User: The target is a DUF4829 domain-containing protein from Acetoanaerobium.

Target sequence: MENSEALKVLHHLEDLLKQEDNKAIYDLMTHDFKSRVGMDHYLRLEKYRLNLSLPLCLVHIYEASDEKMMLRVKQESKSDHESFANILFVKEEEMWKLSGVLT

Starting antibody Fv, numbered sequentially along each chain: VH: QVQLVQSGAEVKKPGSSVKVSCKASGGSFSNNPISWVRQAPGQGLEYLGEVIPGSGSTNYNKKFKGRVTITADKSTSTAYMELSSLRSEDTAVYYCARNDLSIEDFDYKISYWGQGTMVTVSS VL: DVVMTQSPLSLPVTLGQPASISCRSSQSLLNFNGNNLLNWFQQRPGQSPRRLIYKASTRASGVPDRFSGSGSGTDFTLKISRVEAEDVGVYYCMQSVNLLLTFGQGTKLEIK

Backbone model:
């Protein structure tokens, strides 16, 4: 059960999103993502913004292993219905990296 | 090999409720969402919502807000969809389907379908 | 909600000839990782839908190579290079770019 590690990783991402620190968010990406998308390209294109509405609340952990952590979160919604996202983190060189967001 | 086997056909009166079951075998029941999709005669596919069996977390199509309840029972590997306040336009085949979450691909898609359950609502 | 629009809705085809079905979305299906989250399903008469294509162009296991998918962003195409009698049925596109899944209206393929 490692809700505490999942919450730490999620809160770190949330803090970067609150600060709008897109350079730090880029540094959080996997090696694979960085090999396809350079920092300058990432910072300039709107399609790379994660489109997550804060605050984020952890709802379900699909997987939490030493190498991968897949989370369902509830996000803020402007409508009268709930909004969710799935977020995938993978571990590279002992650090959790962002590998996917599905809203 | 994933299989989804649904309960049998139902005939219902307007204003009543129906509860359709979907027993899953193969694969992980707890971590793969079970979705419900319906198809009125001669019509297309319409998504009703989903449940994550491990947590009971649900996500519903707002069109059915207040009328649809989707649940899962981990001990029997069975998901349920209940639709209340039935109307004649709710006559349809109801499918359960498994959303196959490929962590390697990070691809959230419907991979397996049940055989369907015909629900007929008539006075 | 992401609106999916298919054309044509009815597609009569001569056996052995190609068929092409268009699907358009109200918003981009390209996700952050560069994948187009567009799926195609086939529903033969009297059967449940089955998966044909996912990620816009990847064939599911067991799907003949005469089926191919293409497109990006908001415009997608399913092609059948040579239609066979067993291909009769209704074809649906579905987006999975958000968790509230939506389908096109369906395209009924018939042999003329």
């Amino acid at each position: 059960m490692e809700n505490s590690e999942a919450l730490k990783v999620l809160h770190h991402l949330e803090d970067l999103l609150k600060q709008e620190d897109n350079k730090a968010i880029y540094d959080l990406m996997t090696h694979d993502f960085k090999s396809r998308v350079g920092m300058d390209h990432y910072l300039r294109l709107e399609k790379y913004r994660l489109n997550l509405s804060l605050p984020l609340c952890l709802v379900h952990i699909y997987e939490a292993s030493d190498e991968k952590m897949m989370l369902r979160v509830k996000q803020e919604s402007k409508s009268d219905h709930e909004s969710f996202a799935n977020i995938l983190f993978v571990k590279e060189e002992e650090m959790w990296k962002l590998s996917g967001v599905l809203t | 090999q994933v299989q989804l086997v649904q309960s049998g056909a139902e005939v219902k009166k307007p204003g009543s409720s129906v509860k359709v079951s979907c027993k899953a075998s193969g694969g992980s029941f707890s971590n793969n969402p079970i979705s419900w999709v319906r198809q009125a005669p001669g019509q297309g596919l319409e998504y009703l919502g989903e449940v994550i069996p491990g947590s009971g977390s649900t996500n519903y199509n707002k069109k059915f807000k207040g009328r649809v309840t989707i649940t899962a029972d981990k001990s029997t590997s069975t998901a349920y969809m209940e639709l209340s306040s039935l109307r004649s336009e709710d006559t349809a085949v109801y499918y359960c389907a498994r959303n196959d979450l490929s962590i390697e691909d990070f691809d959230y898609k419907i991979s397996y379908w049940g055989q369907g359950t015909m629900v007929t609502v008539s006075s | 909600d992401v609106v999916m629009t298919q054309s044509p809705l009815s597609l009569p085809v001569t056996l052995g000839q190609p068929a092409s079905i268009s699907c358009r979305s109200s918003q981009s299906l390209l996700n952050f990782n560069g994948n187009n989250l567009l799926n195609w399903f086939q529903q033969r008469p009297g059967q449940s839908p089955r998966r044909l294509i996912y990620k816009a162009s990847t064939r599911a296991s067991g799907v003949p190579d005469r089926f191919s998918g293409s497109g990006s962003g908001t415009d997608f195409t399913l092609k059948i290079s040579r239609v066979e009698a067993e291909d009769v049925g209704v074809y649906y596109c579905m987006q999975s770019v958000n968790l509230l899944l939506t389908f096109g209206q369906g395209t009924k393929l018939e042999i003329k």

All structures and effects on binding described here are computed predictions, not laboratory measurements.

What happens with H:I52L + H:S55R + H:E104T, where H: and L: mark the antibody's heavy and light chains and target residues have no prefix?

Expert: This mutant is predicted to be severely damaging, so the starting design remains the incumbent, the best so far. There, H:I52 in CDR-H2 rests against H60, Y62 and R72, H:S55 touches H60, and H:E104 in CDR-H3 forms a salt bridge with K68. The mutant cannot be placed reliably on the target, and no single replacement can be blamed.

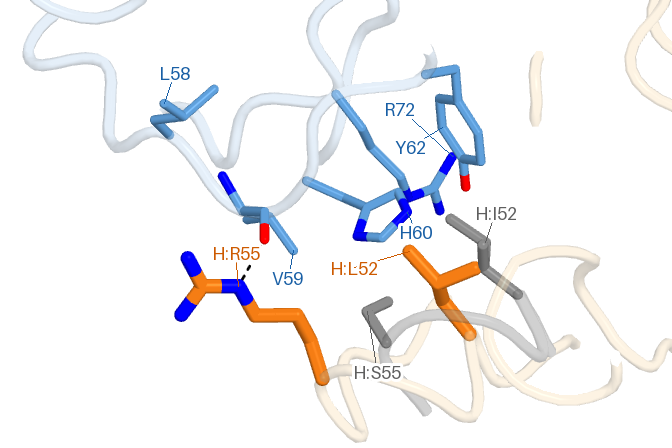
H:I52L and H:S55R near H60, Y62 and R72, with old side chains gray, new ones orange and target residues blue. The close-ups each come from a single predicted structure, whose polar contacts are dashed; the text counts only contacts that most of the models share.

User: What about L:L99T in CDR-L3?

Expert: It is predicted to be strongly damaging. The leucine lies against F84, A85, L102 and T103, and its backbone hydrogen-bonds to that of T103. Threonine makes only a hydrogen bond to the T103 backbone. The lost nonpolar contact may matter in this setting, even though H:F106 gains contact with I87 and H:Y108 a hydrogen bond to N86.

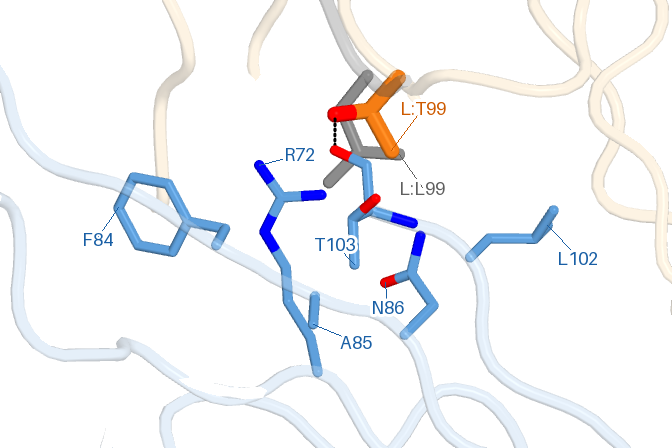
L:L99T beside F84, A85, L102 and T103.

User: And H:I52V?

Expert: That replacement is predicted to be tolerated, with no real change, and the incumbent stays. Valine is one carbon smaller but still reaches H60, Y62 and R72, while H:S57 gains a hydrogen bond to R72. The extra carbon seems dispensable.

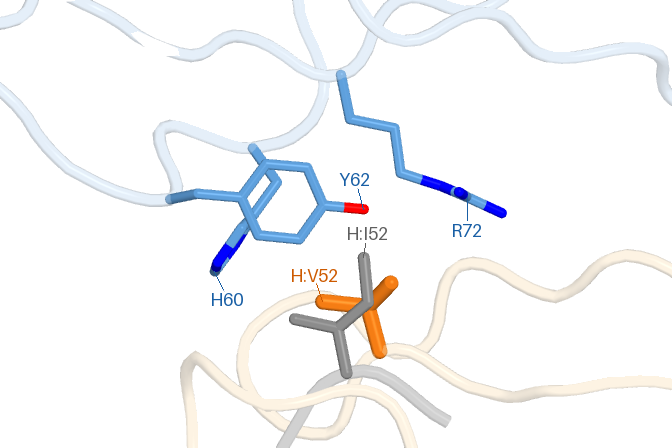
H:I52V with H60, Y62 and R72.

User: How does H:S55D + L:F32L fare?

Expert: The pair is predicted to be damaging. The aspartate touches V59 as well as H60. In CDR-L1, L:32 leaves target L50 for F33, L98, S99 and G100, and its backbone hydrogen-bonds to R36. H:S57 gains contacts with R72 and F84, but H:N31 loses its hydrogen bond to the Y62 backbone, H:P33 leaves Y62, and H:I52 leaves H60. Loosening along that strand may outweigh the gains, though neither replacement is isolated.

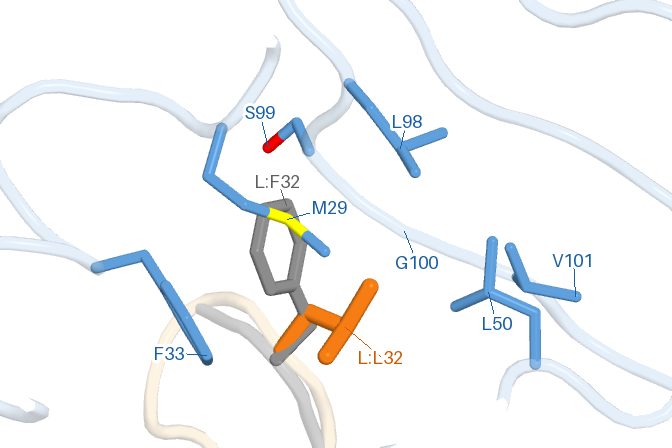
L:F32L near F33, L50, L98 and G100, with the old binder laid onto the new pose.

User: What does H:T58F + H:F106Y + L:L99V do?

Expert: It is predicted to be highly damaging, and no dependable complex emerges. In the incumbent, H:T58 in CDR-H2 only grazes F84, while H:F106 in CDR-H3 sits among M70, N86, L88, G100, V101 and L102. A tyrosine hydroxyl might suit that largely nonpolar patch poorly, but the bulkier H:58 or shorter L:99 could also be responsible.

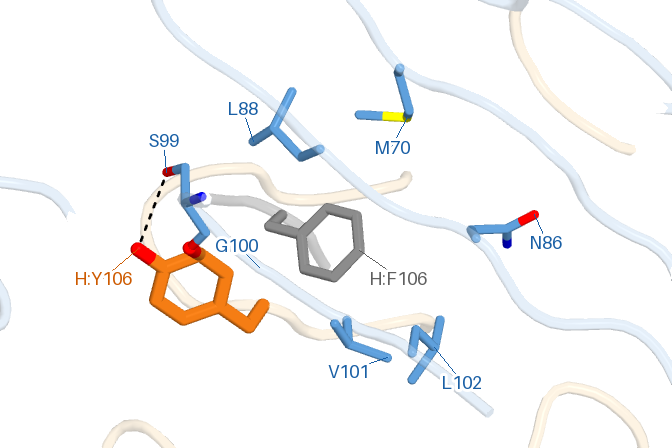
H:F106Y among M70, N86, L88 and L102.

User: And H:N31V + H:E50Q + H:Y108I?

Expert: This combination is predicted to be severely damaging. In the incumbent, H:N31 in CDR-H1 hydrogen-bonds to the Y62 backbone, H:E50 in CDR-H2 forms a salt bridge with R72, and H:Y108 in CDR-H3 leans on L102. The replacements remove a polar side chain, a charge and an aromatic ring, but the mutant's placement is too uncertain to trace their effects.

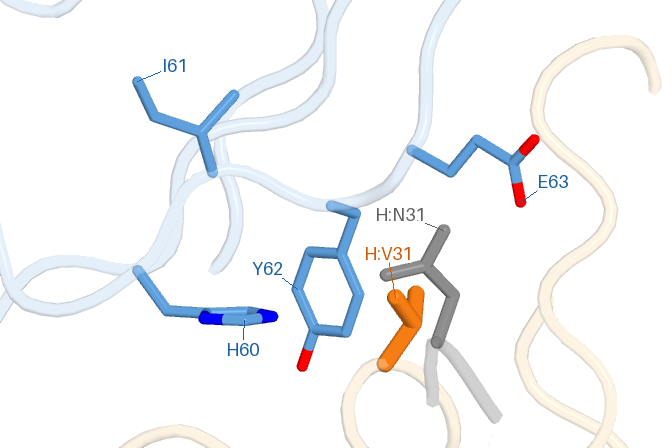
H:N31V beside H60, I61, Y62 and E63.

User: What about H:E50W + H:F106I?

Expert: It too is predicted to be very damaging, with no trustworthy binding arrangement. Tryptophan puts a large neutral ring where a carboxylate meets R72, and isoleucine replaces the flat ring lying on the target's strands. Either could plausibly disrupt the interface.

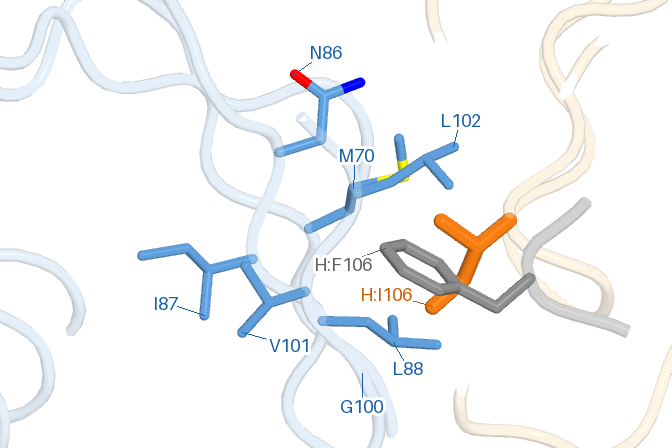
H:F106I among M70, N86, L88 and L102.

User: What does H:E50A do alone?

Expert: It is predicted to be strongly damaging. Alanine loses the R72 salt bridge and makes no lasting target contact. H:N31 also loses its bond to Y62, H:N59 leaves F84 and H:I103 leaves E63, although H:S57 gains a hydrogen bond to R72. The glutamate appears to help hold the wider interface in position.

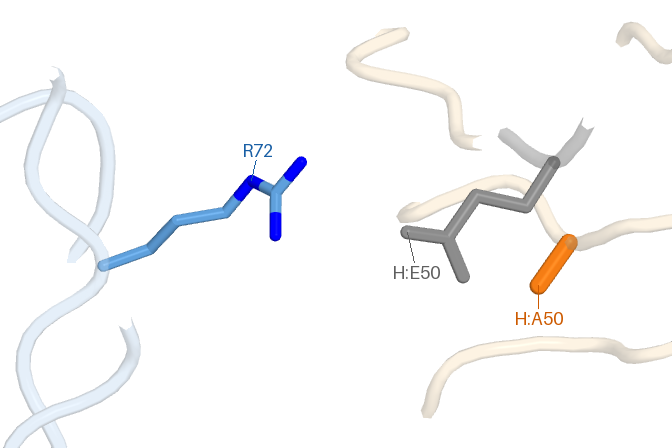
H:E50A opposite R72.

User: How about L:F32M?

Expert: This replacement is predicted to be advantageous, and the mutant becomes the incumbent. Where phenylalanine touches target L50, methionine settles against M29, L98, S99 and G100, with its backbone hydrogen-bonded to R36. Its flexible, unbranched, nonpolar side chain probably fits this patch more readily than a rigid ring.

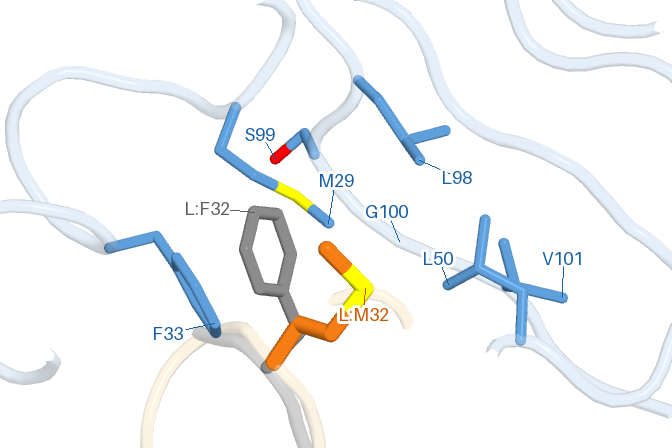
L:F32M near M29, L50, L98 and G100, with the old binder laid onto the new pose.

User: What happens with H:E50Q on that background?

Expert: It is predicted to be highly damaging. Glutamine has nearly the shape of glutamate but no charge, and it only brushes R72. H:N59 loses contact with F84, and H:Y108 loses a hydrogen bond to R72. Together with the alanine result, this suggests that the negative charge itself matters.

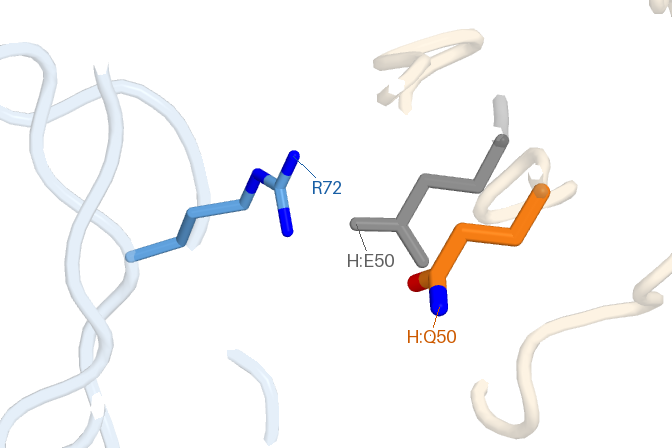
H:E50Q opposite R72.

User: And H:E50R + H:S55T + H:L101I?

Expert: The three together are predicted to be severely damaging, leaving no credible complex. Arginine would face R72 with a like charge, a plausible cause. However, the other replacements add branching near the backbone where H:S55 meets H60 and where H:L101 in CDR-H3 meets Y62 and M70, so they may contribute.

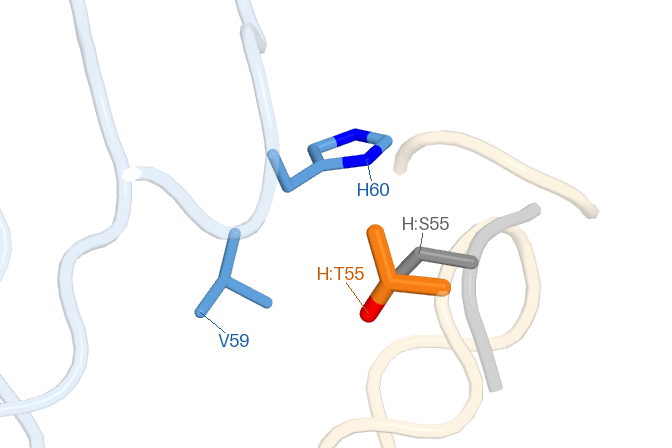
H:S55T beside V59 and H60, with the mutant laid onto the earlier design's pose.

User: What about L:M32Y?

Expert: Tyrosine here is predicted to be strongly damaging, so methionine stays. The backbone bond to R36 and contact with G100 survive, and the ring reaches F33, L50 and V101, with a hydrogen bond to the Y48 backbone. But it gives up M29, L98 and S99, while H:S55 leaves H60 and H:Y108 leaves L102. Both aromatic residues tried here reach target L50, apparently a less useful position than the one methionine takes.

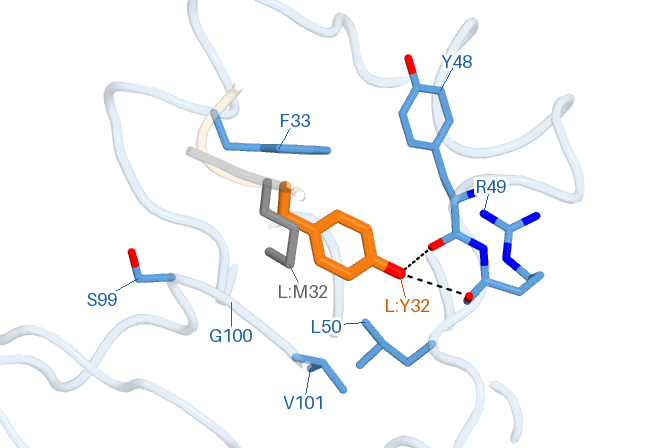
L:M32Y near F33, Y48, L50 and V101.

User: How does H:T58A + L:N98Q fare?

Expert: The pair is predicted to be advantageous, and both replacements enter the incumbent. They lie at the interface's edge. Alanine at H:58 grazes E82 as well as F84, while glutamine at L:98 in CDR-L3 skims only T103, where asparagine also skims L102. Elsewhere, H:S55 and H:Y108 lose contact with H60 and L102, respectively. These contacts do not explain the gain.

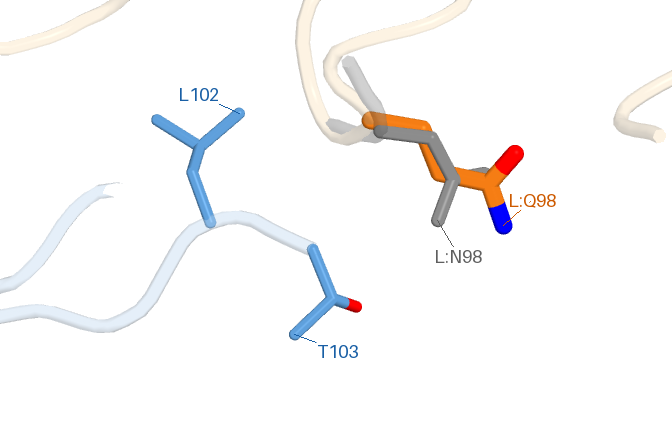
L:N98Q beside L102 and T103.

User: What does H:N31H + H:E50D do?

Expert: It is predicted to be very damaging. Histidine keeps the hydrogen bond to the Y62 backbone but loses the packing against Y62 and a hydrogen bond that the incumbent's asparagine makes to H60. Aspartate preserves the R72 salt bridge, and H:I103 gains contact with L88. Keeping the charge is therefore not enough here: the shorter acid, the histidine or both may be at fault.

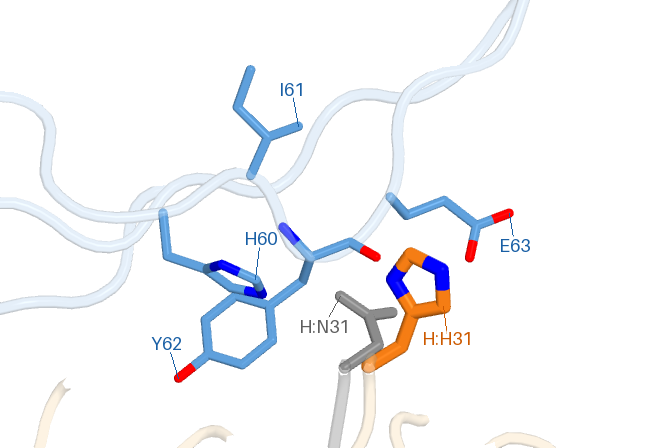
H:N31H beside H60, I61, Y62 and E63.

User: And H:I52V + H:I103V + L:L99T?

Expert: This mutant is predicted to be advantageous and takes over as the incumbent. H:V52 retains H60, Y62 and R72, while H:V103 in CDR-H3 adds M70 and L88 to its contacts with E63 and K68. L:T99 gives up F84, A85 and L102 but stays against T103, adding a second hydrogen bond to its backbone. H:S57 now bonds to R72 through both backbone and side chain, and H:S55 regains H60, though H:P33 leaves Y62.

The smaller side chains may let the loops sit more closely. No one replacement earns the credit, and since L:L99T alone is predicted to be strongly damaging in the starting design, its effect probably depends on context.

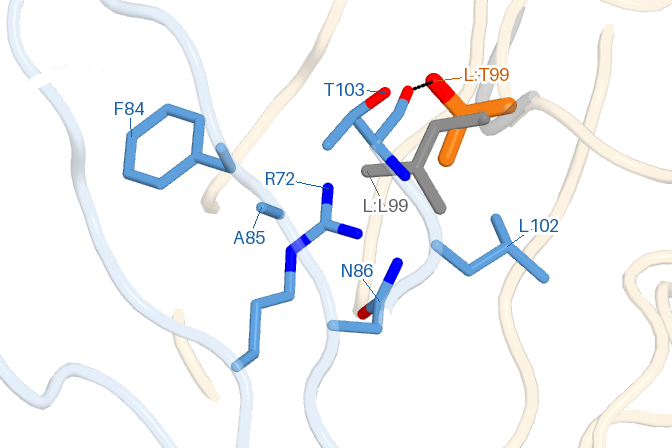
L:L99T with F84, A85, L102 and T103.

User: What about H:S30R + H:F106P + H:Y108H?

Expert: It is predicted to be severely damaging, and its position on the target is unresolved. In the incumbent, H:S30 in CDR-H1 hardly reaches H60, H:Y108 rests on L102, and H:F106 covers its broad patch. Proline would remove that aromatic surface and constrain the CDR-H3 backbone, making it a likely but unproven culprit.

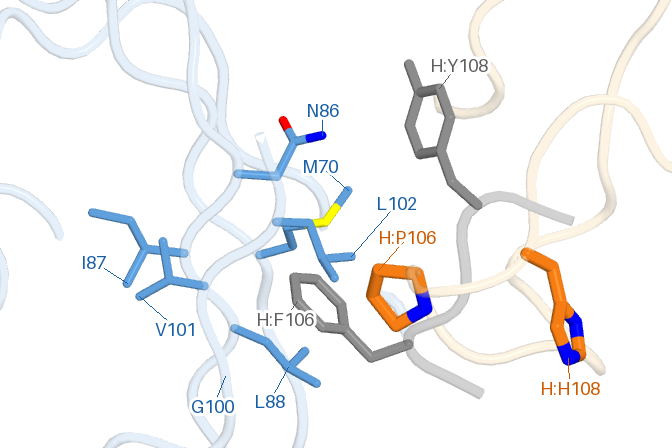
H:F106P and H:Y108H near M70, N86, L88 and L102.

User: How about H:F106L + L:N31L?

Expert: This pair is predicted to be highly damaging. Leucine at H:106 keeps only L88, losing M70, N86, I87, G100, V101 and L102. In CDR-L1, L:31 trades a faint contact with R36 for packing against L102. H:L101 also leaves N86, and L:N33 loses its hydrogen bond to the S99 backbone. Leucine seems unable to cover what the ring covers, although the light-chain replacement may share the blame.

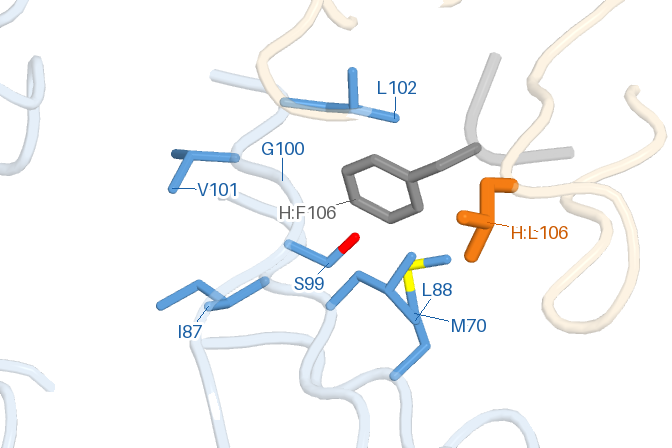
H:F106L among M70, I87, L88 and L102.

User: What happens with H:V52I + H:D107V?

Expert: It is predicted to be strongly damaging, and the incumbent stands. Isoleucine touches the same residues as valine, while H:107 in CDR-H3 loses a marginal contact with L102. L:M32 leaves F33, L:T99 gains L102, and H:E104 is no longer near the like-charged E63. These shifts do not account for so large a drop. The earlier tolerance at H:52 points tentatively to H:D107V, perhaps through loop shape.

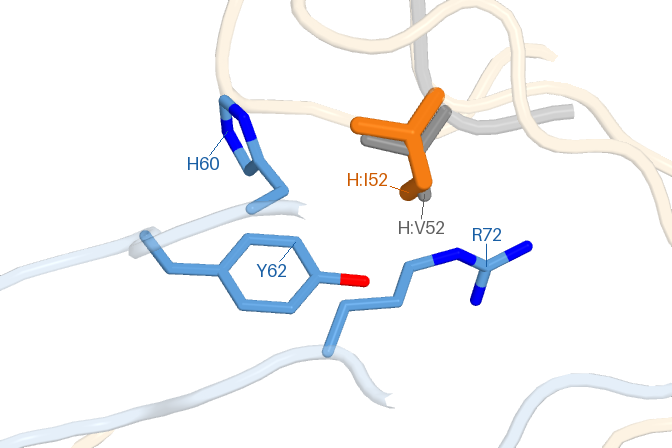
H:V52I with H60, Y62 and R72.

User: Which design is best overall?

Expert: The incumbent carrying H:I52V + H:T58A + H:I103V + L:F32M + L:N98Q + L:L99T. It is predicted to be far better than the start, and its interface is modelled with confidence.

Its sequence: VH: QVQLVQSGAEVKKPGSSVKVSCKASGGSFSNNPISWVRQAPGQGLEYLGEVVPGSGSANYNKKFKGRVTITADKSTSTAYMELSSLRSEDTAVYYCARNDLSVEDFDYKISYWGQGTMVTVSS VL: DVVMTQSPLSLPVTLGQPASISCRSSQSLLNMNGNNLLNWFQQRPGQSPRRLIYKASTRASGVPDRFSGSGSGTDFTLKISRVEAEDVGVYYCMQSVQTLLTFGQGTKLEIK

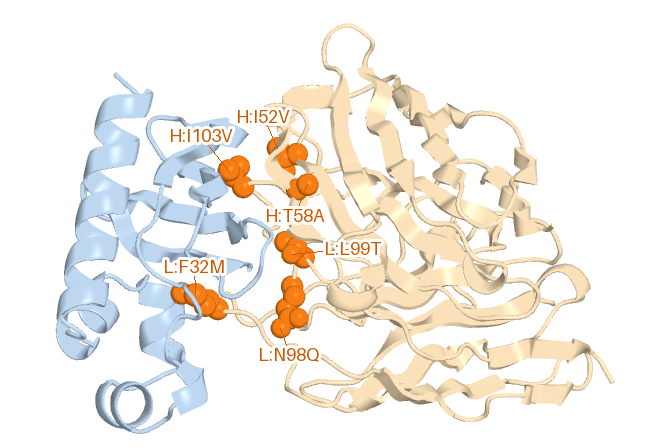
The whole final complex, with the target pale blue, the binder pale orange and side chains that differ from the start as orange spheres.

User: What does this target want from a binder?

Expert: The predictions favor nonpolar cover over the target's strands, held by well-placed polar contacts. The clearest preferences are glutamate at H:50, paired with R72, and flexible methionine at L:32, against M29, F33 and L98 to G100. Phenylalanine at H:106 spans the patch around M70, L88 and L102, supported by H:L101, H:V103 and H:Y108. Every mutant replacing it fares far worse, though each also carries other changes.

Around these, the favored design has asparagine at H:31 bonding to H60 and Y62, a compact branched side chain at H:52, serine at H:57 bonding to R72, and H:N59 against F84. On the light chain, L:N33 bonds to S99 and L:T99 to T103, though that threonine is favored only in combination.

The predictions argue against removing or reversing the charge at H:50, placing an aromatic ring at L:32, disturbing H:F106, or assuming that a replacement behaves alike in every background.